# Designing a minibinder against SdhE

The target is the FAD assembly factor SdhE from Chromatiaceae.

Target sequence: MSPTHSAGAGVQFQMPPAAGPNDPEVIEQEIQRLRWQCRRGMLELDLLLNRFLDTTFGDLTNKQRIDFVRLLGYQDQIIHDWLMAQSVPAEPALRELITLIRAAMHP

Starting binder sequence: SKEIIKENRKAYKNVKKILLKKASKENKKYIKKVFKLVQKLYKAAEKGKKFPDIDFDYYFKAVKKIDDDENIKDYLESILDYIEELVSNQ

Structure prediction before any mutation:
Amino acid sequence: MSPTHSAGAGVQFQMPPAAGPNDPEVIEQEIQRLRWQCRRGMLELDLLLNRFLDTTFGDLTNKQRIDFVRLLGYQDQIIHDWLMAQSVPAEPALRELITLIRAAMHP
Amino acid sequence: SKEIIKENRKAYKNVKKILLKKASKENKKYIKKVFKLVQKLYKAAEKGKKFPDIDFDYYFKAVKKIDDDENIKDYLESILDYIEELVSNQ
Repeated sequence: MSPTHSAGAGVQFQMPPAAGPNDPEVIEQEIQRLRWQCRRGMLELDLLLNRFLDTTFGDLTNKQRIDFVRLLGYQDQIIHDWLMAQSVPAEPALRELITLIRAAMHP
Repeated sequence: SKEIIKENRKAYKNVKKILLKKASKENKKYIKKVFKLVQKLYKAAEKGKKFPDIDFDYYFKAVKKIDDDENIKDYLESILDYIEELVSNQ
């Protein structure tokens, strides 16, 4: 049986994600903007995403930052299931990000 | 949804503004070229249309001319890589 995948989630994954480069001014503005997108209304999810935003987002590569903004475009329950290890993203890049987000709770 | 598309378009415009403020005169044209492509894709999506055919070699060759800012070069290449992957899944 294959793991639960997020295929078919959210129409916005057909679009380039709105992400900026490794630039201090851009990163600061991105953190402010993304904080609202990280408020999903689920306690554990909100805590993990906001801690990641505060601790690790600024250190991501350009590609990882693009992938994070793309990850935020998935449905709340799908992101939650990934972060709680109840399912696994199909894409290696998203799996790497899930690992980084989970690690931010245990620096 | 259309609200998320509008938010993402606005976010890209803000990133572009910051980058153009800081970029060299020569690099501004490469930044503008890639961001114009992004805006074209958002416009197609807003109209419910397929993405246009894209000559990725044209865009990658342009971005490769950036030789004094590896961070901007890497960023623009990463955007192009994602767009290329995105359209291959259409």

All structures and outcomes here come from computational prediction, not from laboratory measurement.

## 1. F51Y

F51Y, in a binder loop, greatly increases predicted affinity. The phenylalanine rests against target Q14 and M15, whereas the tyrosine forms a hydrogen bond to the Q14 backbone. Its added hydroxyl probably anchors this part of the target loop, although other contacts also rearrange, notably around M15. This variant becomes the parent, the design that receives subsequent edits.

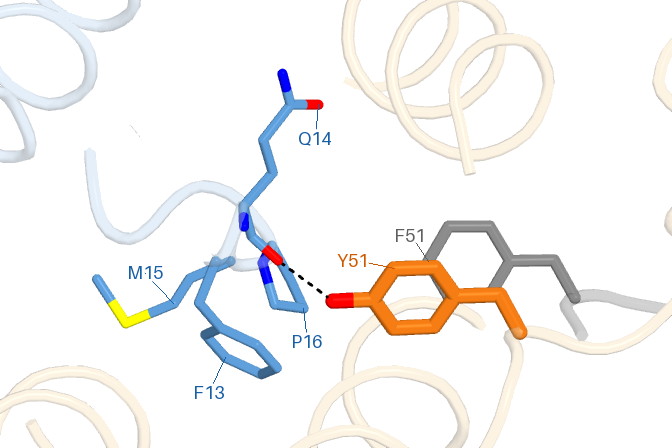
F51Y near target F13, Q14, M15 and P16, with the old side chain gray, the new one orange and target residues blue. The close-ups each come from a single predicted structure, whose polar contacts are dashed; the description keeps to bonds found in a majority of the models.

## 2. I5D

I5D, in helix 1, is expected to hurt. Isoleucine lies against target F13 and M15, while aspartate finds no lasting partner. A short, charged side chain is probably a poor match for these hydrophobic neighbors. The parent keeps I5.

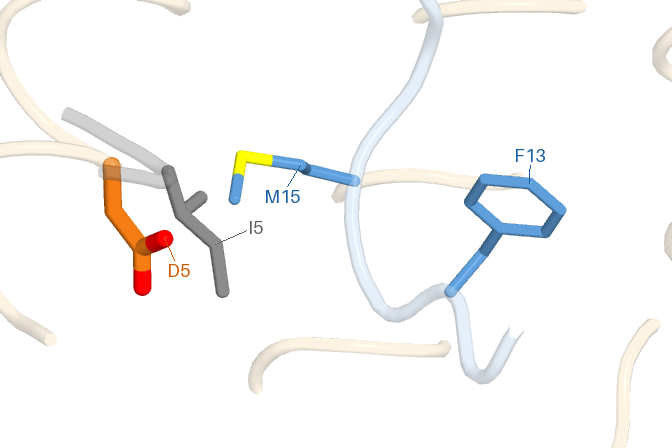
I5D beside target F13 and M15.

## 3. K21H

K21H, also in helix 1, leaves predicted affinity essentially unchanged. In this parent the lysine only grazes target E25, and histidine makes no consistent contact, so there seems to be little to lose. The edit is not kept.

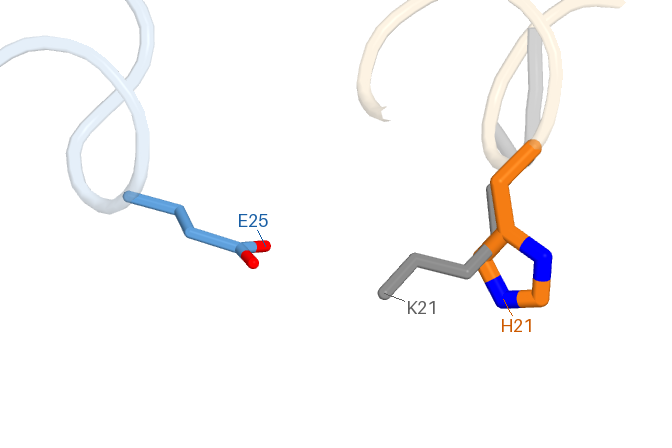
K21H beside target E25.

## 4. I79L

With I79L in helix 4, the design is predicted to bind better. Leucine touches target P17 and I66 more lightly than isoleucine does. Elsewhere, binder Y12 regains its hydrogen bond to the P17 backbone and packing improves around target M15 and P16, while binder N8 and Y82 lose hydrogen bonds. Leucine's different branching may let its neighbors settle against the loop. This variant is the new parent.

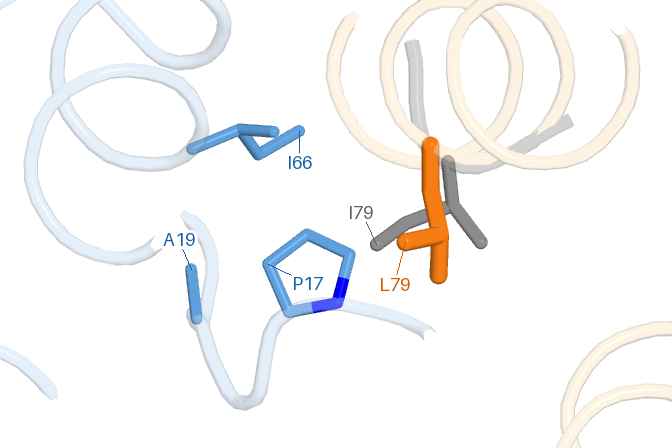
I79L with target P17, A19 and I66.

## 5. A11D and Y12L

Together, the helix 1 edits A11D and Y12L are computed to be unfavorable. D11 adds a salt bridge to target R33. However, Y12 spans target P16, P17 and A18 and bonds to the P17 backbone, whereas L12 reaches only A18. Losing the ring may outweigh the new charge pair, but the effects are not separated. Neither edit is kept.

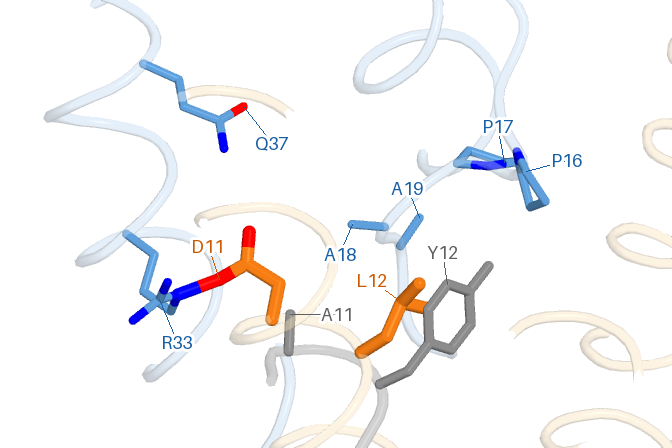
Y12L and A11D with target P16 through A19, R33 and Q37.

## 6. Y42F

Predicted affinity decreases with Y42F in helix 2. Phenylalanine still sits against target M15 and P16 but lacks the hydroxyl that bonds to the P16 backbone. That bond likely helps position the loop, and the parent retains Y42.

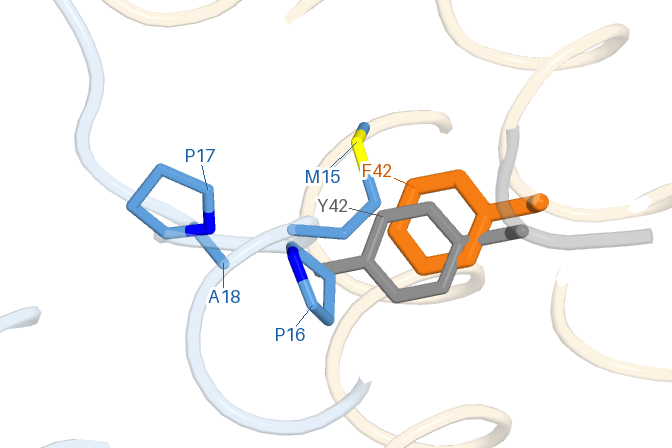
Y42F near target M15 through A18.

## 7. Y75F

Y75F, in helix 4, is predicted to be harmful. The ring keeps its contacts with target A19, G20, P21 and N62 and adds I66, but the hydrogen bond to the A19 backbone disappears. Extra nonpolar contact apparently does not replace this directional anchor, so Y75 stays.

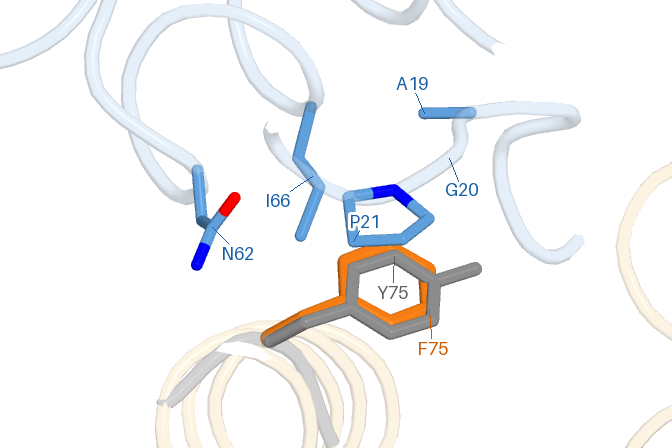
Y75F among target A19, G20, P21, N62 and I66.

## 8. V15T

V15T, in helix 1, sharply decreases predicted affinity. Valine lies against target G20, where the absence of a side chain allows a close approach. Threonine holds no stable contact, and the binder docks differently. The two side chains are similar in size, so added polarity is a plausible cause. The edit is discarded.

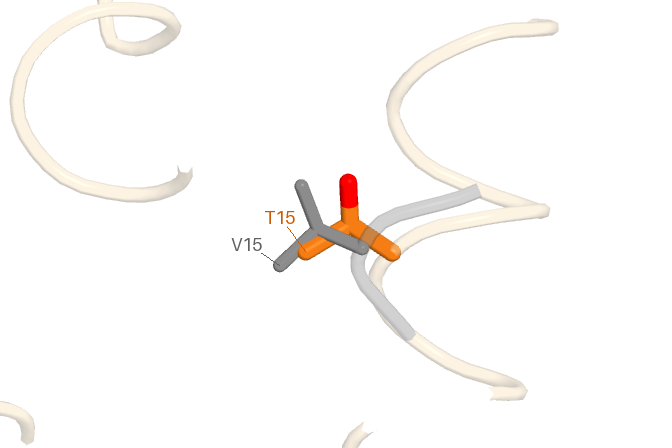
V15T, with the parent binder superimposed on the variant's pose.

## 9. Y12F and K61E

Combining Y12F in helix 1 with K61E in helix 3 is expected to help. F12 still covers target P16, P17 and A18 but gives up the hydrogen bond to the P17 backbone. Neither lysine nor glutamate at binder position 61 contacts the target consistently. The hydroxyl appears dispensable here, but the contacts do not explain the gain, and neither edit can take sole credit. Both pass into the new parent.

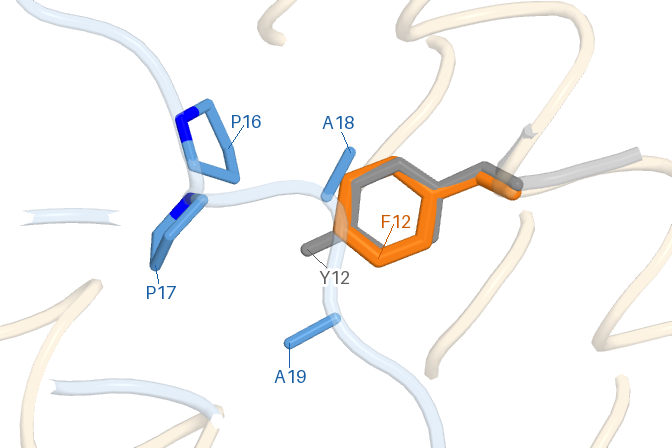
Y12F beside target P16 through A19.

## 10. L19Y and Y82W

The variant with L19Y in helix 1 and Y82W in helix 4 is predicted to bind far worse. In the parent, L19 meets target P21, and Y82 meets target P17 and R70. The variant cannot be placed reliably, so its contacts are unknown. Either larger side chain might crowd the interface. Both edits are dropped.

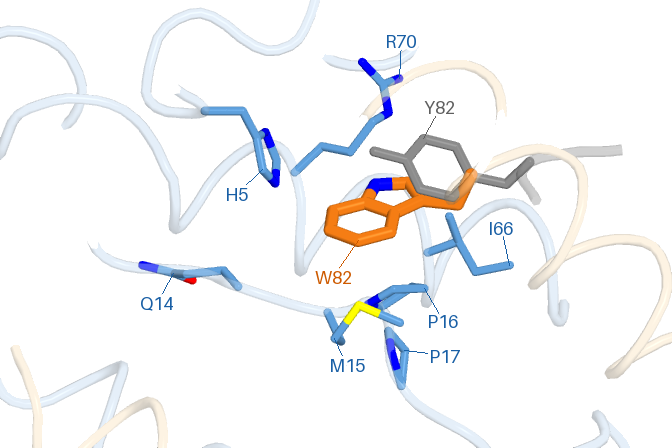
Y82W with target residues including M15, P16, P17, I66 and R70.

## 11. L86V

L86V, near the end of helix 4, is computed to be strongly unfavorable. Leucine extends across target Q14, M15 and P16, while valine merely brushes target F13, and the binder shifts. Valine is also hydrophobic, so the likely problem is its shorter reach. L86 remains.

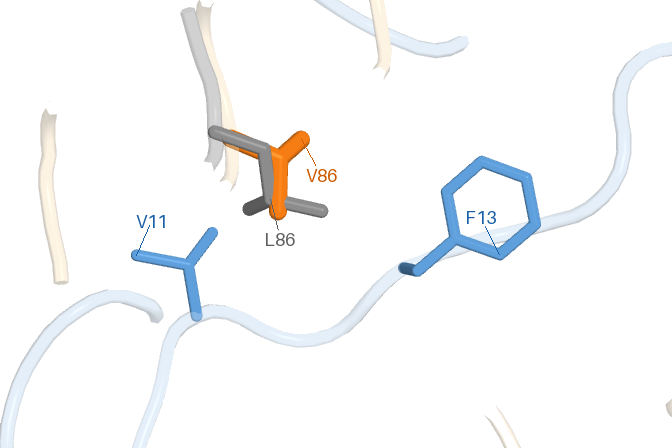
L86V near target V11 and F13, with the parent binder superimposed on the variant's pose.

## 12. F12A

F12A, in helix 1, causes a large decrease in predicted affinity. It removes the ring covering target P16, P17 and A18, and no dependable binding arrangement emerges. Aromatic faces stack well against proline rings, which may explain why the parent's F12 is worth keeping.

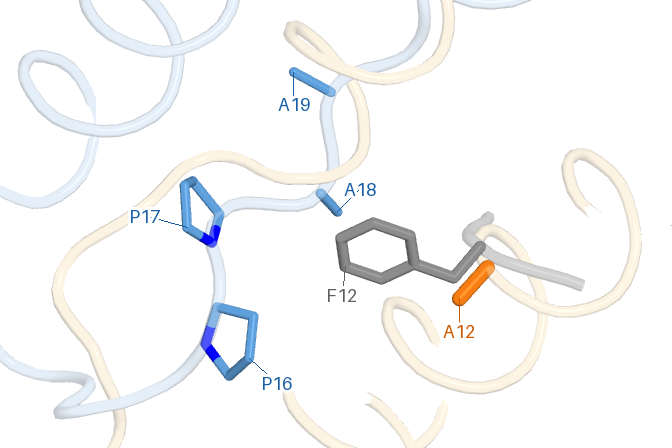
F12A near target P16 through A19, with the variant superimposed on the parent's pose.

## 13. V15Y and Y51T

Pairing V15Y in helix 1 with the loop edit Y51T is expected to hurt. Y15 reaches well beyond valine's contact with target G20, forming hydrogen bonds to E30, R33 and the A18 backbone. T51 loses the bond to the target Q14 backbone and only skims F13. That loss may outweigh the gains, or the bulk of Y15 may carry its own cost. The parent is unchanged.

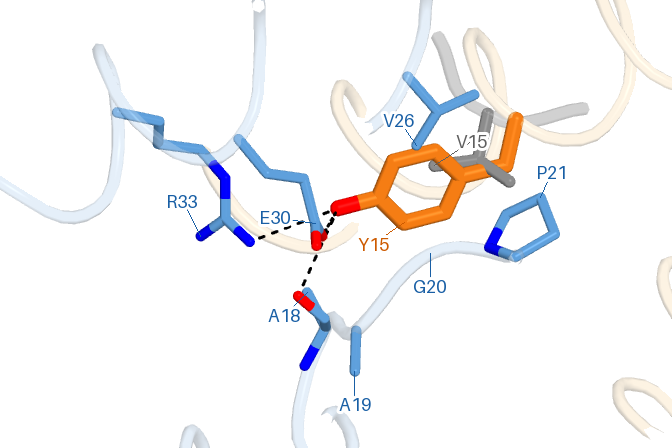
V15Y with target A18 through P21, V26, E30 and R33.

## 14. D74Y

D74Y, in helix 4, is predicted to be very harmful. Aspartate forms a hydrogen bond with target N62, which tyrosine scarcely contacts. The binder shifts, and its N71 also loses hydrogen bonds to N62. The small carboxylate seems to support a local polar network, and it is retained.

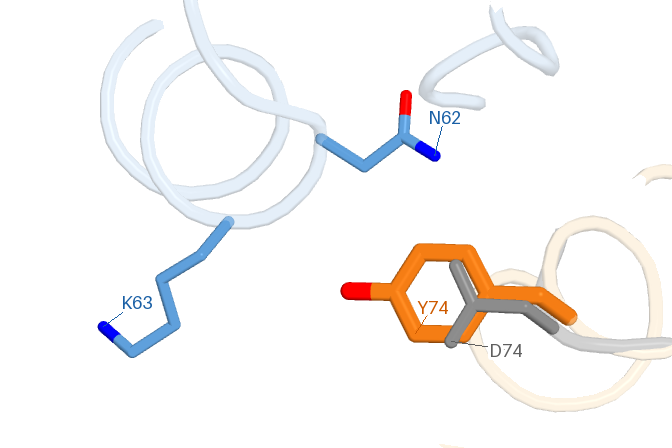
D74Y near target N62 and K63, with the parent binder superimposed on the variant's pose.

## 15. F12Y and Y51H

Predicted affinity decreases steeply with F12Y in helix 1 and Y51H in the loop. Y12 leaves target P16 and P17 and bonds to the A19 backbone, while H51 loses hold of target Q14. Earlier parents accommodate Y12, which casts suspicion on the lost Q14 anchor, though Y51H is not tested alone. Neither edit is adopted.

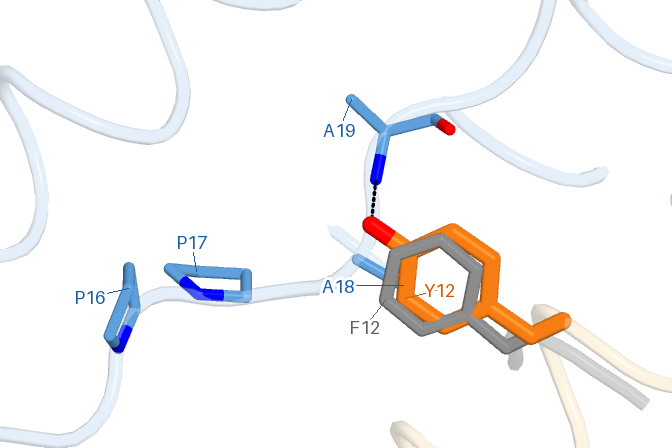
F12Y beside target P16 through A19.

## 16. L19M and I83W

L19M in helix 1 and I83W in helix 4 are jointly computed to be highly unfavorable. M19 keeps target P21 and adds D23, and W83 keeps target P16 and adds P17. Meanwhile, binder F12 loses contact with P16, P17 and A18. The new side chains may displace the loop from that ring, although their roles cannot be separated. The parent stands.

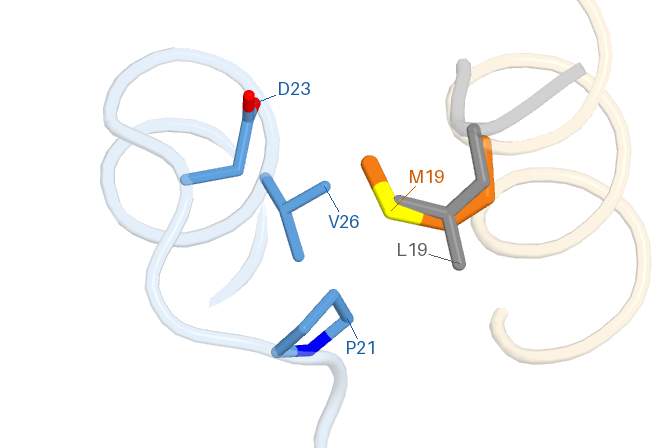
L19M with target P21, D23 and V26.

## 17. L79F

With L79F in helix 4, the design is predicted to bind worse. Leucine's light contacts with target P17 and I66 give way to a ring pressed against P16. Both isoleucine and phenylalanine make firmer contact here yet fare worse, suggesting that shape matters more than the amount of contact. L79 stays.

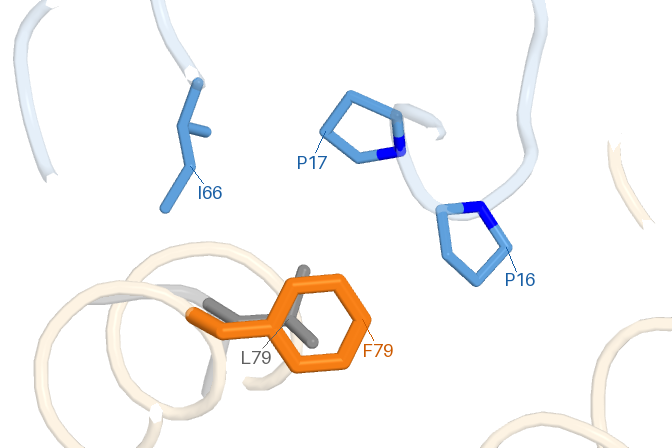
L79F with target P16, P17 and I66.

## 18. K22T and Y75F

K22T in helix 1, combined with Y75F in helix 4, is expected to hurt badly. Threonine gives up lysine's salt bridges to target D23 and E25, and F75 again lacks the bond to the target A19 backbone. The drop exceeds that of Y75F alone in an earlier parent, suggesting that the charge pairing also contributes. Both edits are rejected.

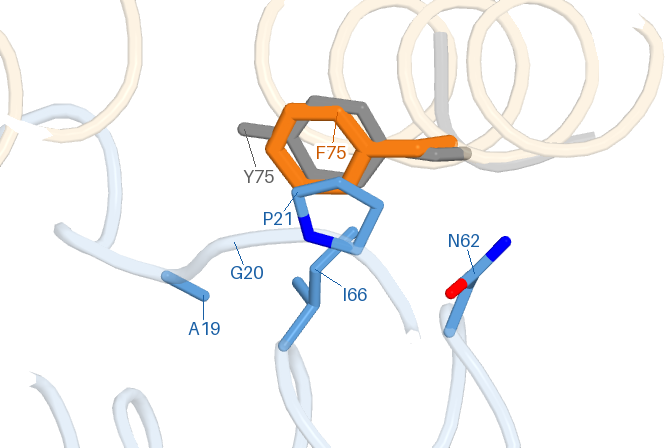
Y75F near target A19, G20, P21, N62 and I66.

## 19. I18E

I18E, in helix 1, greatly decreases predicted affinity. Isoleucine nestles against target E25 and V26, whereas the variant's position on the target is uncertain. Glutamate probably sacrifices nonpolar packing while bringing negative charge toward target D23 and E25. I18 is kept.

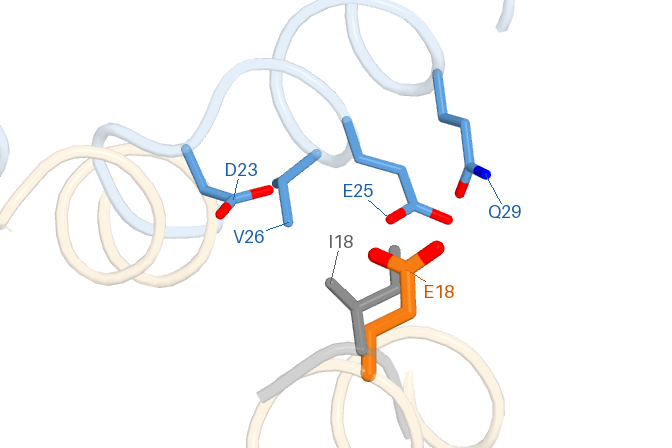
I18E near target D23, E25, V26 and Q29, with the variant superimposed on the parent's pose.

## The final design and what the predictions favor

The best design is variant 9, which carries Y12F, F51Y, K61E and I79L. Its interface is confidently modelled, and it is predicted to bind far better than the starting binder.

Final binder sequence: SKEIIKENRKAFKNVKKILLKKASKENKKYIKKVFKLVQKLYKAAEKGKKYPDIDFDYYFEAVKKIDDDENIKDYLESLLDYIEELVSNQ

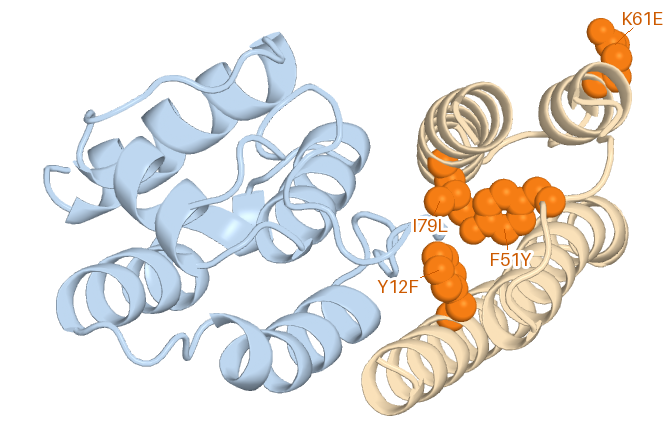
The final complex, with the target pale blue, the binder pale orange and side chains that differ from the start as orange spheres.

The predictions favor a binder that cradles the target's proline-rich loop, from F13 to P21, in well-fitted nonpolar side chains. On the binder, this means an aromatic ring at 12, valine at 15, leucine at 79 and 86, and aliphatic residues at 5, 19 and 83, though the last two are tested only in paired edits.

They also favor tyrosines at binder positions 42, 51 and 75, whose hydroxyls reach the target backbone at P16, Q14 and A19, respectively. Farther along, binder I18 supplies nonpolar contact with target E25 and V26, and binder K22 supplies positive charge for D23 and E25. The small polar binder residues N71 and D74 hold target N62.

The changes to avoid, by these predictions, are removing those hydroxyls, shortening binder residues 12 or 86, and putting acidic residues at 5 or 18 or threonine at 15. Added bulk also calls for caution, since a larger side chain can gain contacts while the design as a whole loses predicted affinity.